# Nanobody designs against a plasmid stabilization system protein

The target is a plasmid stabilization system protein from Actinomycetota.

Target sequence: MSRVELARRARKEIIDLDWPLSDAVVEALGLLKREPEAGRLLRGRLRGLWSLRVGTYRIIYQLDNDERVVRVLAVRHRSIASTTDPR

Starting nanobody, numbered sequentially along its chain: EVQLVESGGGLVQPGGSLTLSCAASGFTFSRYTMAWYRQAPGKKRELVAYIRPDGRASYMDSVKGRFTISRDNAKNSVYLQMNSLRAEDTAVYYCAKTPSPGDIYIGGIPPYWGQGTLVTVSS

Structure prediction before any mutation:
């Protein structure tokens, strides 16, 4: 089971979510503890990052297999999910 | 063919209780997140509560502590127990399912829903 860490930006984004998305994102973070590869591996300018779909939003994360850590970098609406590199 | 049939609506006094039922058919019910939405006159349809296949539930703030969503996978049914009803709970209530099994989140993705059942809370 992996540890989930939230970057400062991601934590702020999650705190600002309204229900029902807020509960769904928390549930998705629990899934990532159990299944770090539940998302999709990204290509292009976000190459090396992962994306997990939650409704119209995406959880963008790094997977550190050596440390068994899922590092959540951003929680973004799908329309802007690939527009900036959150690393 | 997916069918969702709501029942149990009616007229009730403020502070009263009602139980809504939804009979589901045409899909593997036990694999889907189910929900209740409501639509008051002149307002947009809003998510009230949802329940995961494993029974985990979530509620909008204004109904927490008053409403309970539950499911019976053996009977392909979902329920909404509504207690301490208020005038603002007056609406047509709709049963809904997520489009795909494994969907974590029902809001923002158009669900399938039934015909609705009217709940009126009035003195």

Nothing here is measured: all structures and outcomes are computed predictions.

## 1. Ser58Asp/Ile104Asn

Problem: In the starting binder, Ser58 in CDR2 hydrogen-bonds to target Trp19 and Asp23, while Ile104 in CDR3 rests against target Ala24, Glu27 and Ala28. Is Ser58Asp/Ile104Asn likely to make the binder stickier?

Solution: No, it is predicted to be less sticky, so the start remains the current lead. No reliable pose emerges. Asp58 may repel target Asp23, and Asn104 may be too polar for the alanine patch.

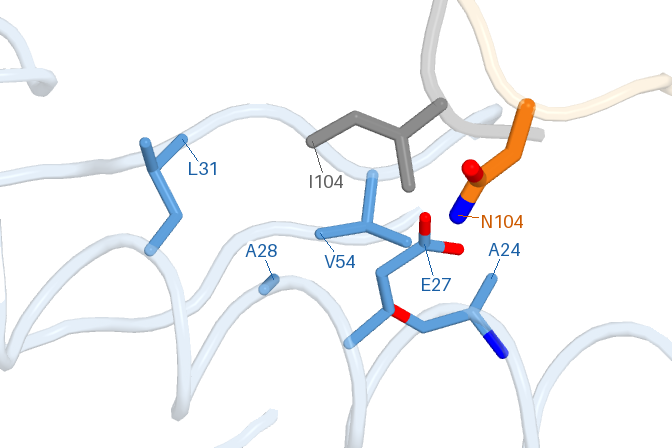
Ile104Asn overlaid on the earlier pose, with the old side chain gray, the new one orange, and target residues including Ala24, Glu27 and Ala28 blue. The close-ups each come from a single predicted structure, whose polar contacts are dashed; the text counts only contacts that most of the models share.

## 2. Arg31Leu/Tyr105Asp

Problem: The binder's Arg31, in CDR1, makes no lasting contact; its Tyr105, in CDR3, lies against target Pro20, Leu21, Ala24, Val54 and Gly55. Does Arg31Leu/Tyr105Asp improve binding?

Solution: No, predicted binding is worse, and the binder's placement is uncertain. Burying a charge against this largely nonpolar patch is a plausible cost.

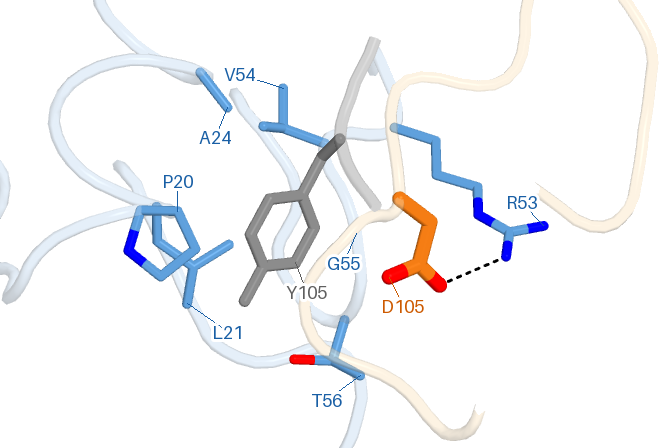
Tyr105Asp beside target Pro20, Leu21, Ala24 and Val54.

## 3. Tyr50Val/Gly108Glu

Problem: Tyr50 in CDR2 presses against target Trp19, and Gly108 in CDR3 grazes target Thr56. Up, down, or flat: binding after Tyr50Val/Gly108Glu?

Solution: Down, in the prediction, with no dependable pose. Valine may be too short to cover the tryptophan, though replacing the flexible glycine could also hurt.

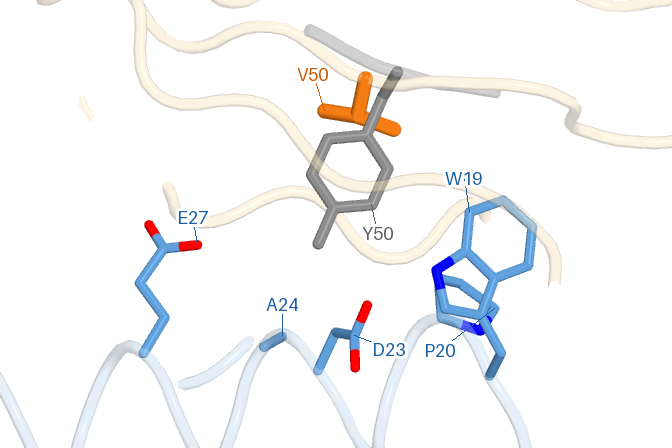
Tyr50Val beside target Trp19 and Pro20.

## 4. Tyr59Met/Tyr105Thr

Problem: Tyr59 in CDR2 makes a backbone hydrogen bond to target Trp19, and binder Tyr105 covers the patch around target Pro20 and Val54. Is Tyr59Met/Tyr105Thr a stronger or weaker binder than the current lead?

Solution: Weaker, as modelled. Without a trustworthy pose, contacts cannot tell us which swap is responsible.

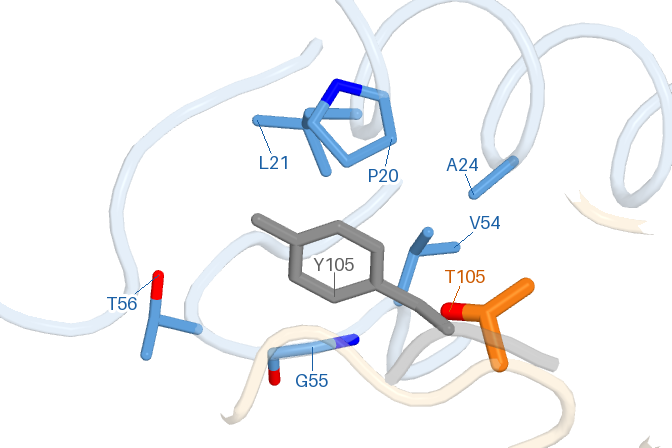
Tyr105Thr near target Pro20, Ala24 and Val54.

## 5. Tyr50Asn

Problem: The ring of binder Tyr50 leans on target Trp19. Is Tyr50Asn alone likely to make the binder stickier?

Solution: No, it is expected to be less sticky, and it finds no convincing position. This single swap suggests that a small polar amide cannot replace the broad aromatic surface.

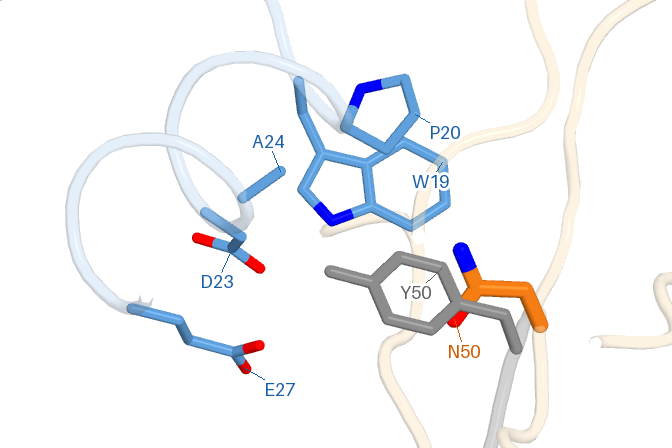
Tyr50Asn near target Trp19, Pro20 and Ala24.

## 6. Tyr59Pro/Tyr105Leu

Problem: Binder Tyr59 has its backbone bond to target Trp19, and binder Tyr105 meets the target's nonpolar patch. Does Tyr59Pro/Tyr105Leu improve binding?

Solution: No, computed binding worsens, and the pose is unresolved. Proline may distort the bonding backbone, and leucine, although hydrophobic, may fit poorly.

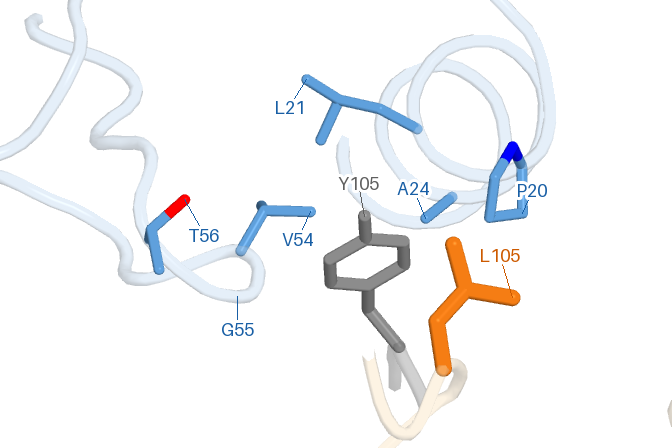
Tyr105Leu overlaid on the earlier pose, near target Pro20, Leu21 and Val54.

## 7. Arg52Tyr/Tyr105Asp

Problem: Arg52 in CDR2 lies against target Glu27 in a salt bridge, while binder Tyr105 touches target Ala24 and its surroundings. Does binding go up, down, or stay flat after Arg52Tyr/Tyr105Asp?

Solution: Down, by prediction, so the start is still the current lead. No clear pose forms. Either tyrosine's fit at 52 or the charge at 105 could be responsible.

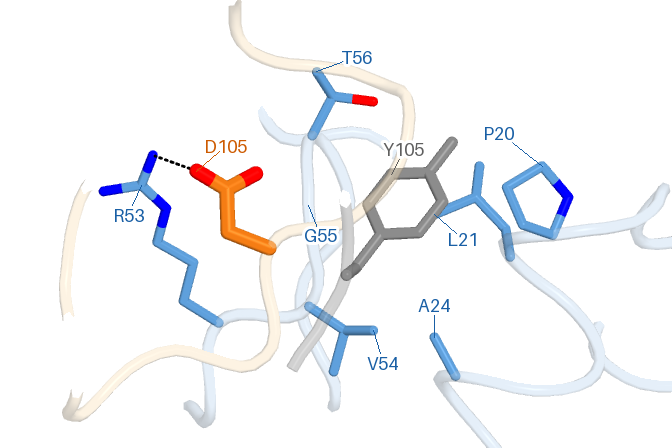
Tyr105Asp with target Ala24, Arg53, Val54 and Gly55.

## 8. Arg52Phe/Tyr105Gly

Problem: Binder Arg52 pairs with target Glu27, and binder Tyr105 spans the patch between target Pro20 and Gly55. Is Arg52Phe/Tyr105Gly stronger or weaker than the current lead?

Solution: Stronger, as predicted, and it becomes the current lead. Phe52 sits against target Ala24 and Glu27, while Gly105 only brushes target Ala24, Val54 and Gly55. Binder Tyr50 gains hydrogen bonds to the target backbone at Pro20 and Ala24. Meanwhile, binder Ile104 loses target Ala24, and binder Asp54 approaches target Glu27.

Removing bulk at 105 may let the target helix settle against the binder's Phe52 and Tyr50, but neither swap can take the credit alone.

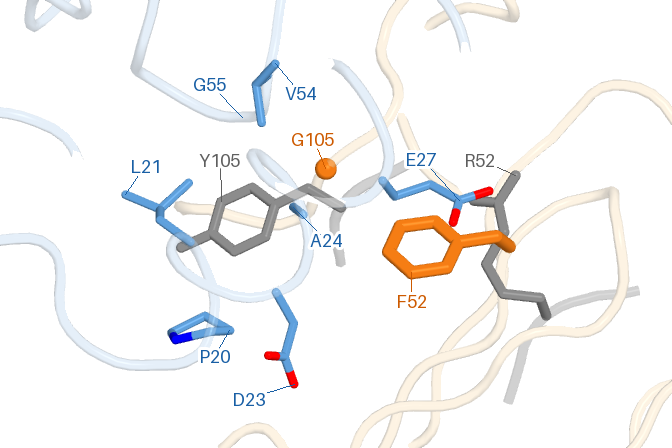
Arg52Phe/Tyr105Gly with target Pro20, Ala24, Glu27 and Val54.

## 9. Ser58Met

Problem: Binder Ser58 nestles against target Asp23, hydrogen-bonding to it and to target Trp19. Is Ser58Met likely to give a stickier binder?

Solution: No, it is predicted to be far less sticky, with no settled pose. Methionine lacks serine's hydroxyl and probably crowds this spot.

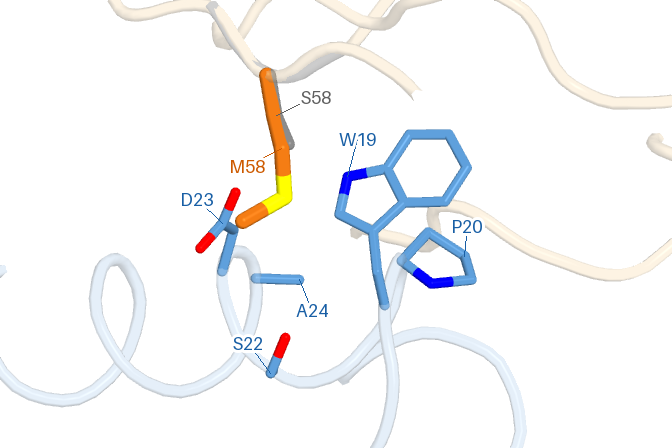
Ser58Met overlaid on the earlier pose, beside target Trp19 and Asp23.

## 10. Phe52Met/Gly105Gln

Problem: Binder Phe52 contacts target Ala24 and Glu27; binder Gly105 skims target Ala24, Val54 and Gly55. Does Phe52Met/Gly105Gln improve binding?

Solution: No, modelled binding is far worse, and the design cannot be placed reliably. Losing the flat ring, adding bulk at 105, or both may spoil the fit.

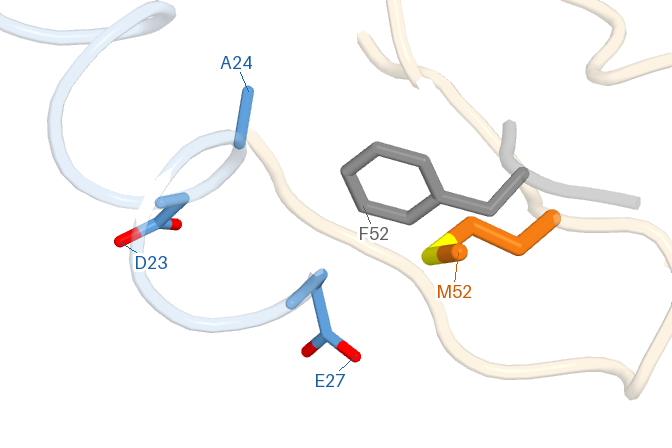
Phe52Met beside target Asp23, Ala24 and Glu27.

## 11. Phe52Tyr/Ile106Leu

Problem: Binder Phe52 rests on target Ala24 and Glu27, and Ile106 in CDR3 lightly meets target Pro20, Leu21 and Gly55. Up, down, or flat after Phe52Tyr/Ile106Leu?

Solution: Sharply down, in the prediction, with no credible pose. Both swaps look mild, but the added hydroxyl may lack room, or leucine's different branching may disturb the loop.

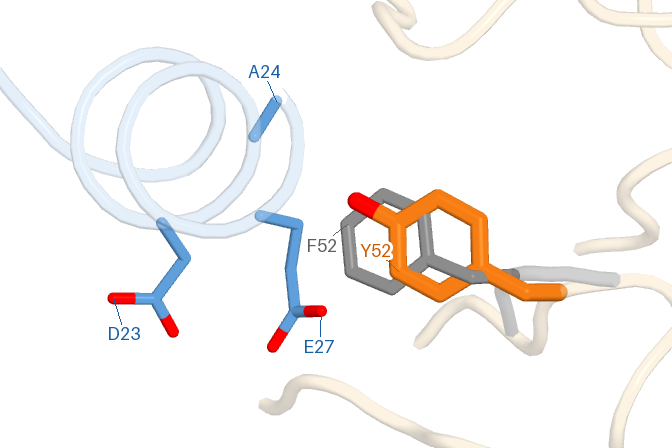
Phe52Tyr near target Asp23, Ala24 and Glu27.

## 12. Tyr59Val/Asp103Leu

Problem: Binder Tyr59 makes its backbone bond to target Trp19. Asp103 in CDR3 lies against target Arg53 and hydrogen-bonds to the backbone of target Gly55. Is Tyr59Val/Asp103Leu stronger or weaker than the current lead?

Solution: Far weaker, as computed, and its placement is doubtful. Leucine's side chain cannot make aspartate's hydrogen bond, a likely cost, though Val59 may contribute.

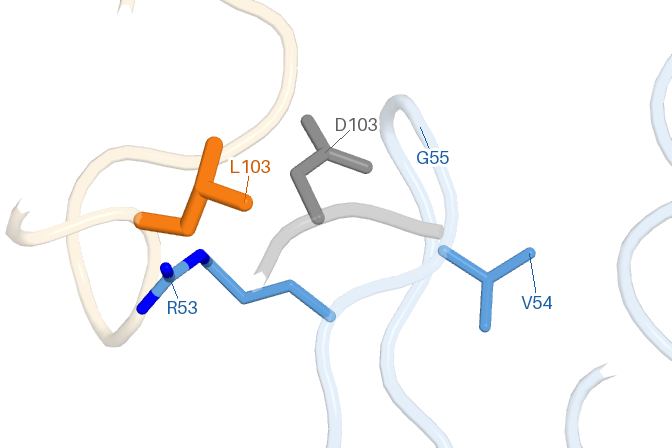
Asp103Leu overlaid on the earlier pose, with target Arg53, Val54 and Gly55.

## 13. Asp54Thr

Problem: Asp54 in CDR2 sits near target Glu27, which is also negative. Is Asp54Thr likely to make the binder stickier?

Solution: Yes, it is predicted to be stickier, and this design becomes the current lead. Thr54 hydrogen-bonds to target Glu27. The gain probably comes from replacing a repelling charge with a neutral donor.

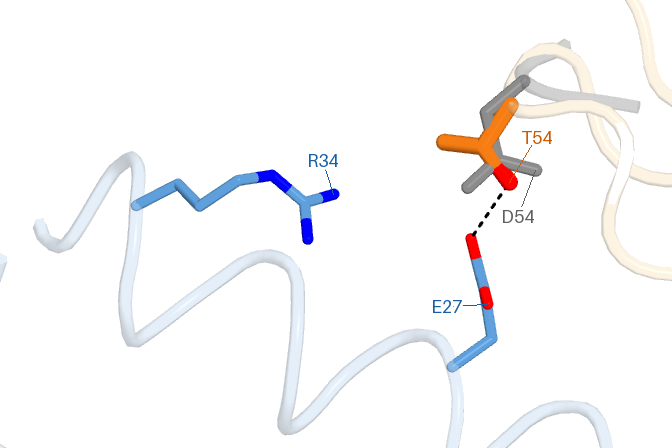
Asp54Thr with target Glu27 and Arg34.

## 14. Tyr59Ala/Ile104Glu

Problem: Binder Tyr59 holds target Trp19 through a backbone hydrogen bond, and binder Ile104 leans on target Ala28. Does Tyr59Ala/Ile104Glu improve binding?

Solution: No, predicted binding is much worse. Ala59 merely grazes target Trp19, without the bond. Glu104 leaves target Ala28 and only skims target Ala24, Val54 and Gly55. The tyrosine may help position its own backbone, and glutamate probably suits neither the nonpolar surface nor nearby target Glu27.

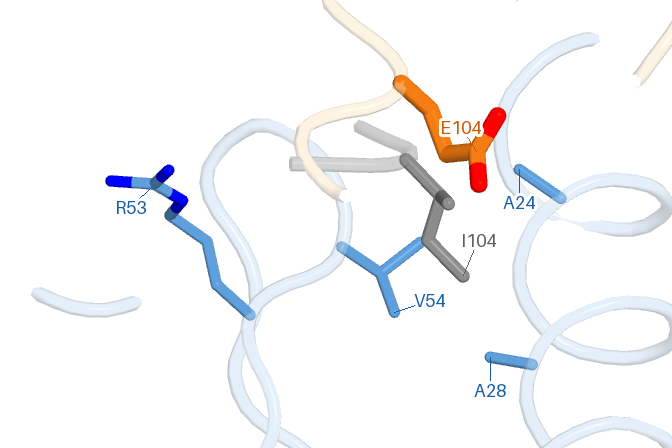
Ile104Glu near target Ala24, Ala28 and Val54.

## 15. Ser100Arg/Ile104Leu

Problem: In CDR3, Ser100 has no consistent target contact, and Ile104 touches target Ala28. Up, down, or flat: binding after Ser100Arg/Ile104Leu?

Solution: Up, as modelled, and both swaps enter the current lead. Leu104 reaches target Glu27, Ala28 and Leu31, while Arg100 lies against target Arg53 despite their shared positive charge. Broader packing plausibly outweighs that repulsion, but the swaps' separate effects are unknown.

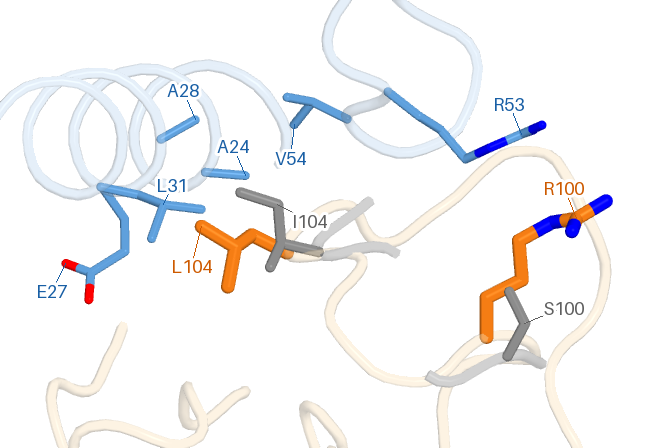
Ser100Arg/Ile104Leu with target Glu27, Ala28, Leu31 and Arg53.

## 16. Arg100Trp/Leu104Asn

Problem: Binder Arg100 adjoins target Arg53, and binder Leu104 covers target Glu27, Ala28 and Leu31. Is Arg100Trp/Leu104Asn stronger or weaker than the current lead?

Solution: Far weaker, by prediction. Trp100 keeps contact with target Arg53, and binder Ile109 gains target Thr56, but Asn104 retains only target Glu27. Lost hydrophobic packing is a likely cause, although Trp100 may share the blame.

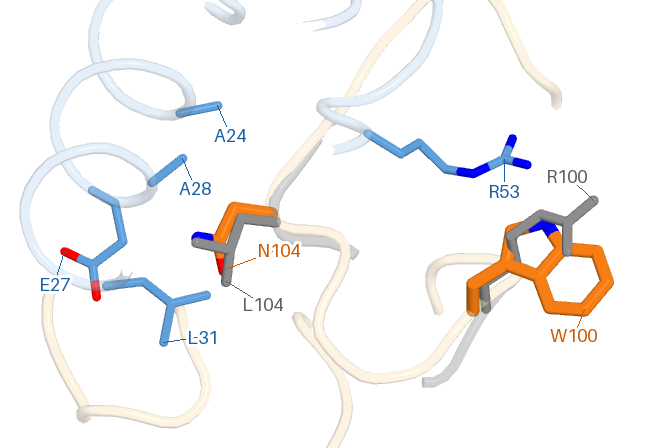
Arg100Trp/Leu104Asn with target Glu27, Ala28, Leu31 and Arg53.

## What the predictions favor

Design 15 is the best overall, carrying Arg52Phe/Asp54Thr/Ser100Arg/Ile104Leu/Tyr105Gly. It is predicted to bind far better than the start, with moderate confidence in its modelled interface.

Final sequence: EVQLVESGGGLVQPGGSLTLSCAASGFTFSRYTMAWYRQAPGKKRELVAYIFPTGRASYMDSVKGRFTISRDNAKNSVYLQMNSLRAEDTAVYYCAKTPRPGDLGIGGIPPYWGQGTLVTVSS

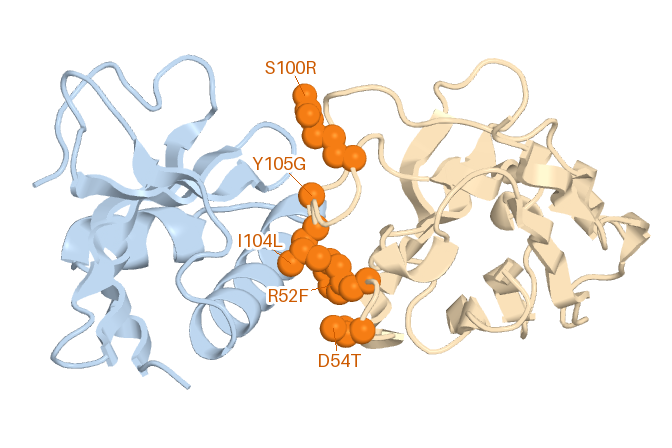
The final complex, with the target pale blue, the binder pale orange, and side chains that differ from the start as orange spheres.

Around target Trp19, Pro20 and Asp23, the predictions favor the binder's aromatic Tyr50 and small, hydrogen-bonding Ser58, each supported by a single swap. Framework Leu47 and Met60, the Tyr59 backbone and Ile106 complete this part of the binder's surface.

Beside target Glu27, they favor a neutral donor at binder position 54, alongside the salt bridge from binder Arg56. Paired swaps point less directly to phenylalanine at 52, leucine at 104 and glycine at 105 along the target helix. They also support keeping binder Asp103 by target Arg53 and Gly55, with binder Arg100 at least tolerated.

On the binder, the predictions argue against acids at 54 or 58, bulk at 58, small replacements for Tyr50, and polar or charged side chains at 104 and 105. Replacing Tyr59 also deserves caution, although that change never appears alone.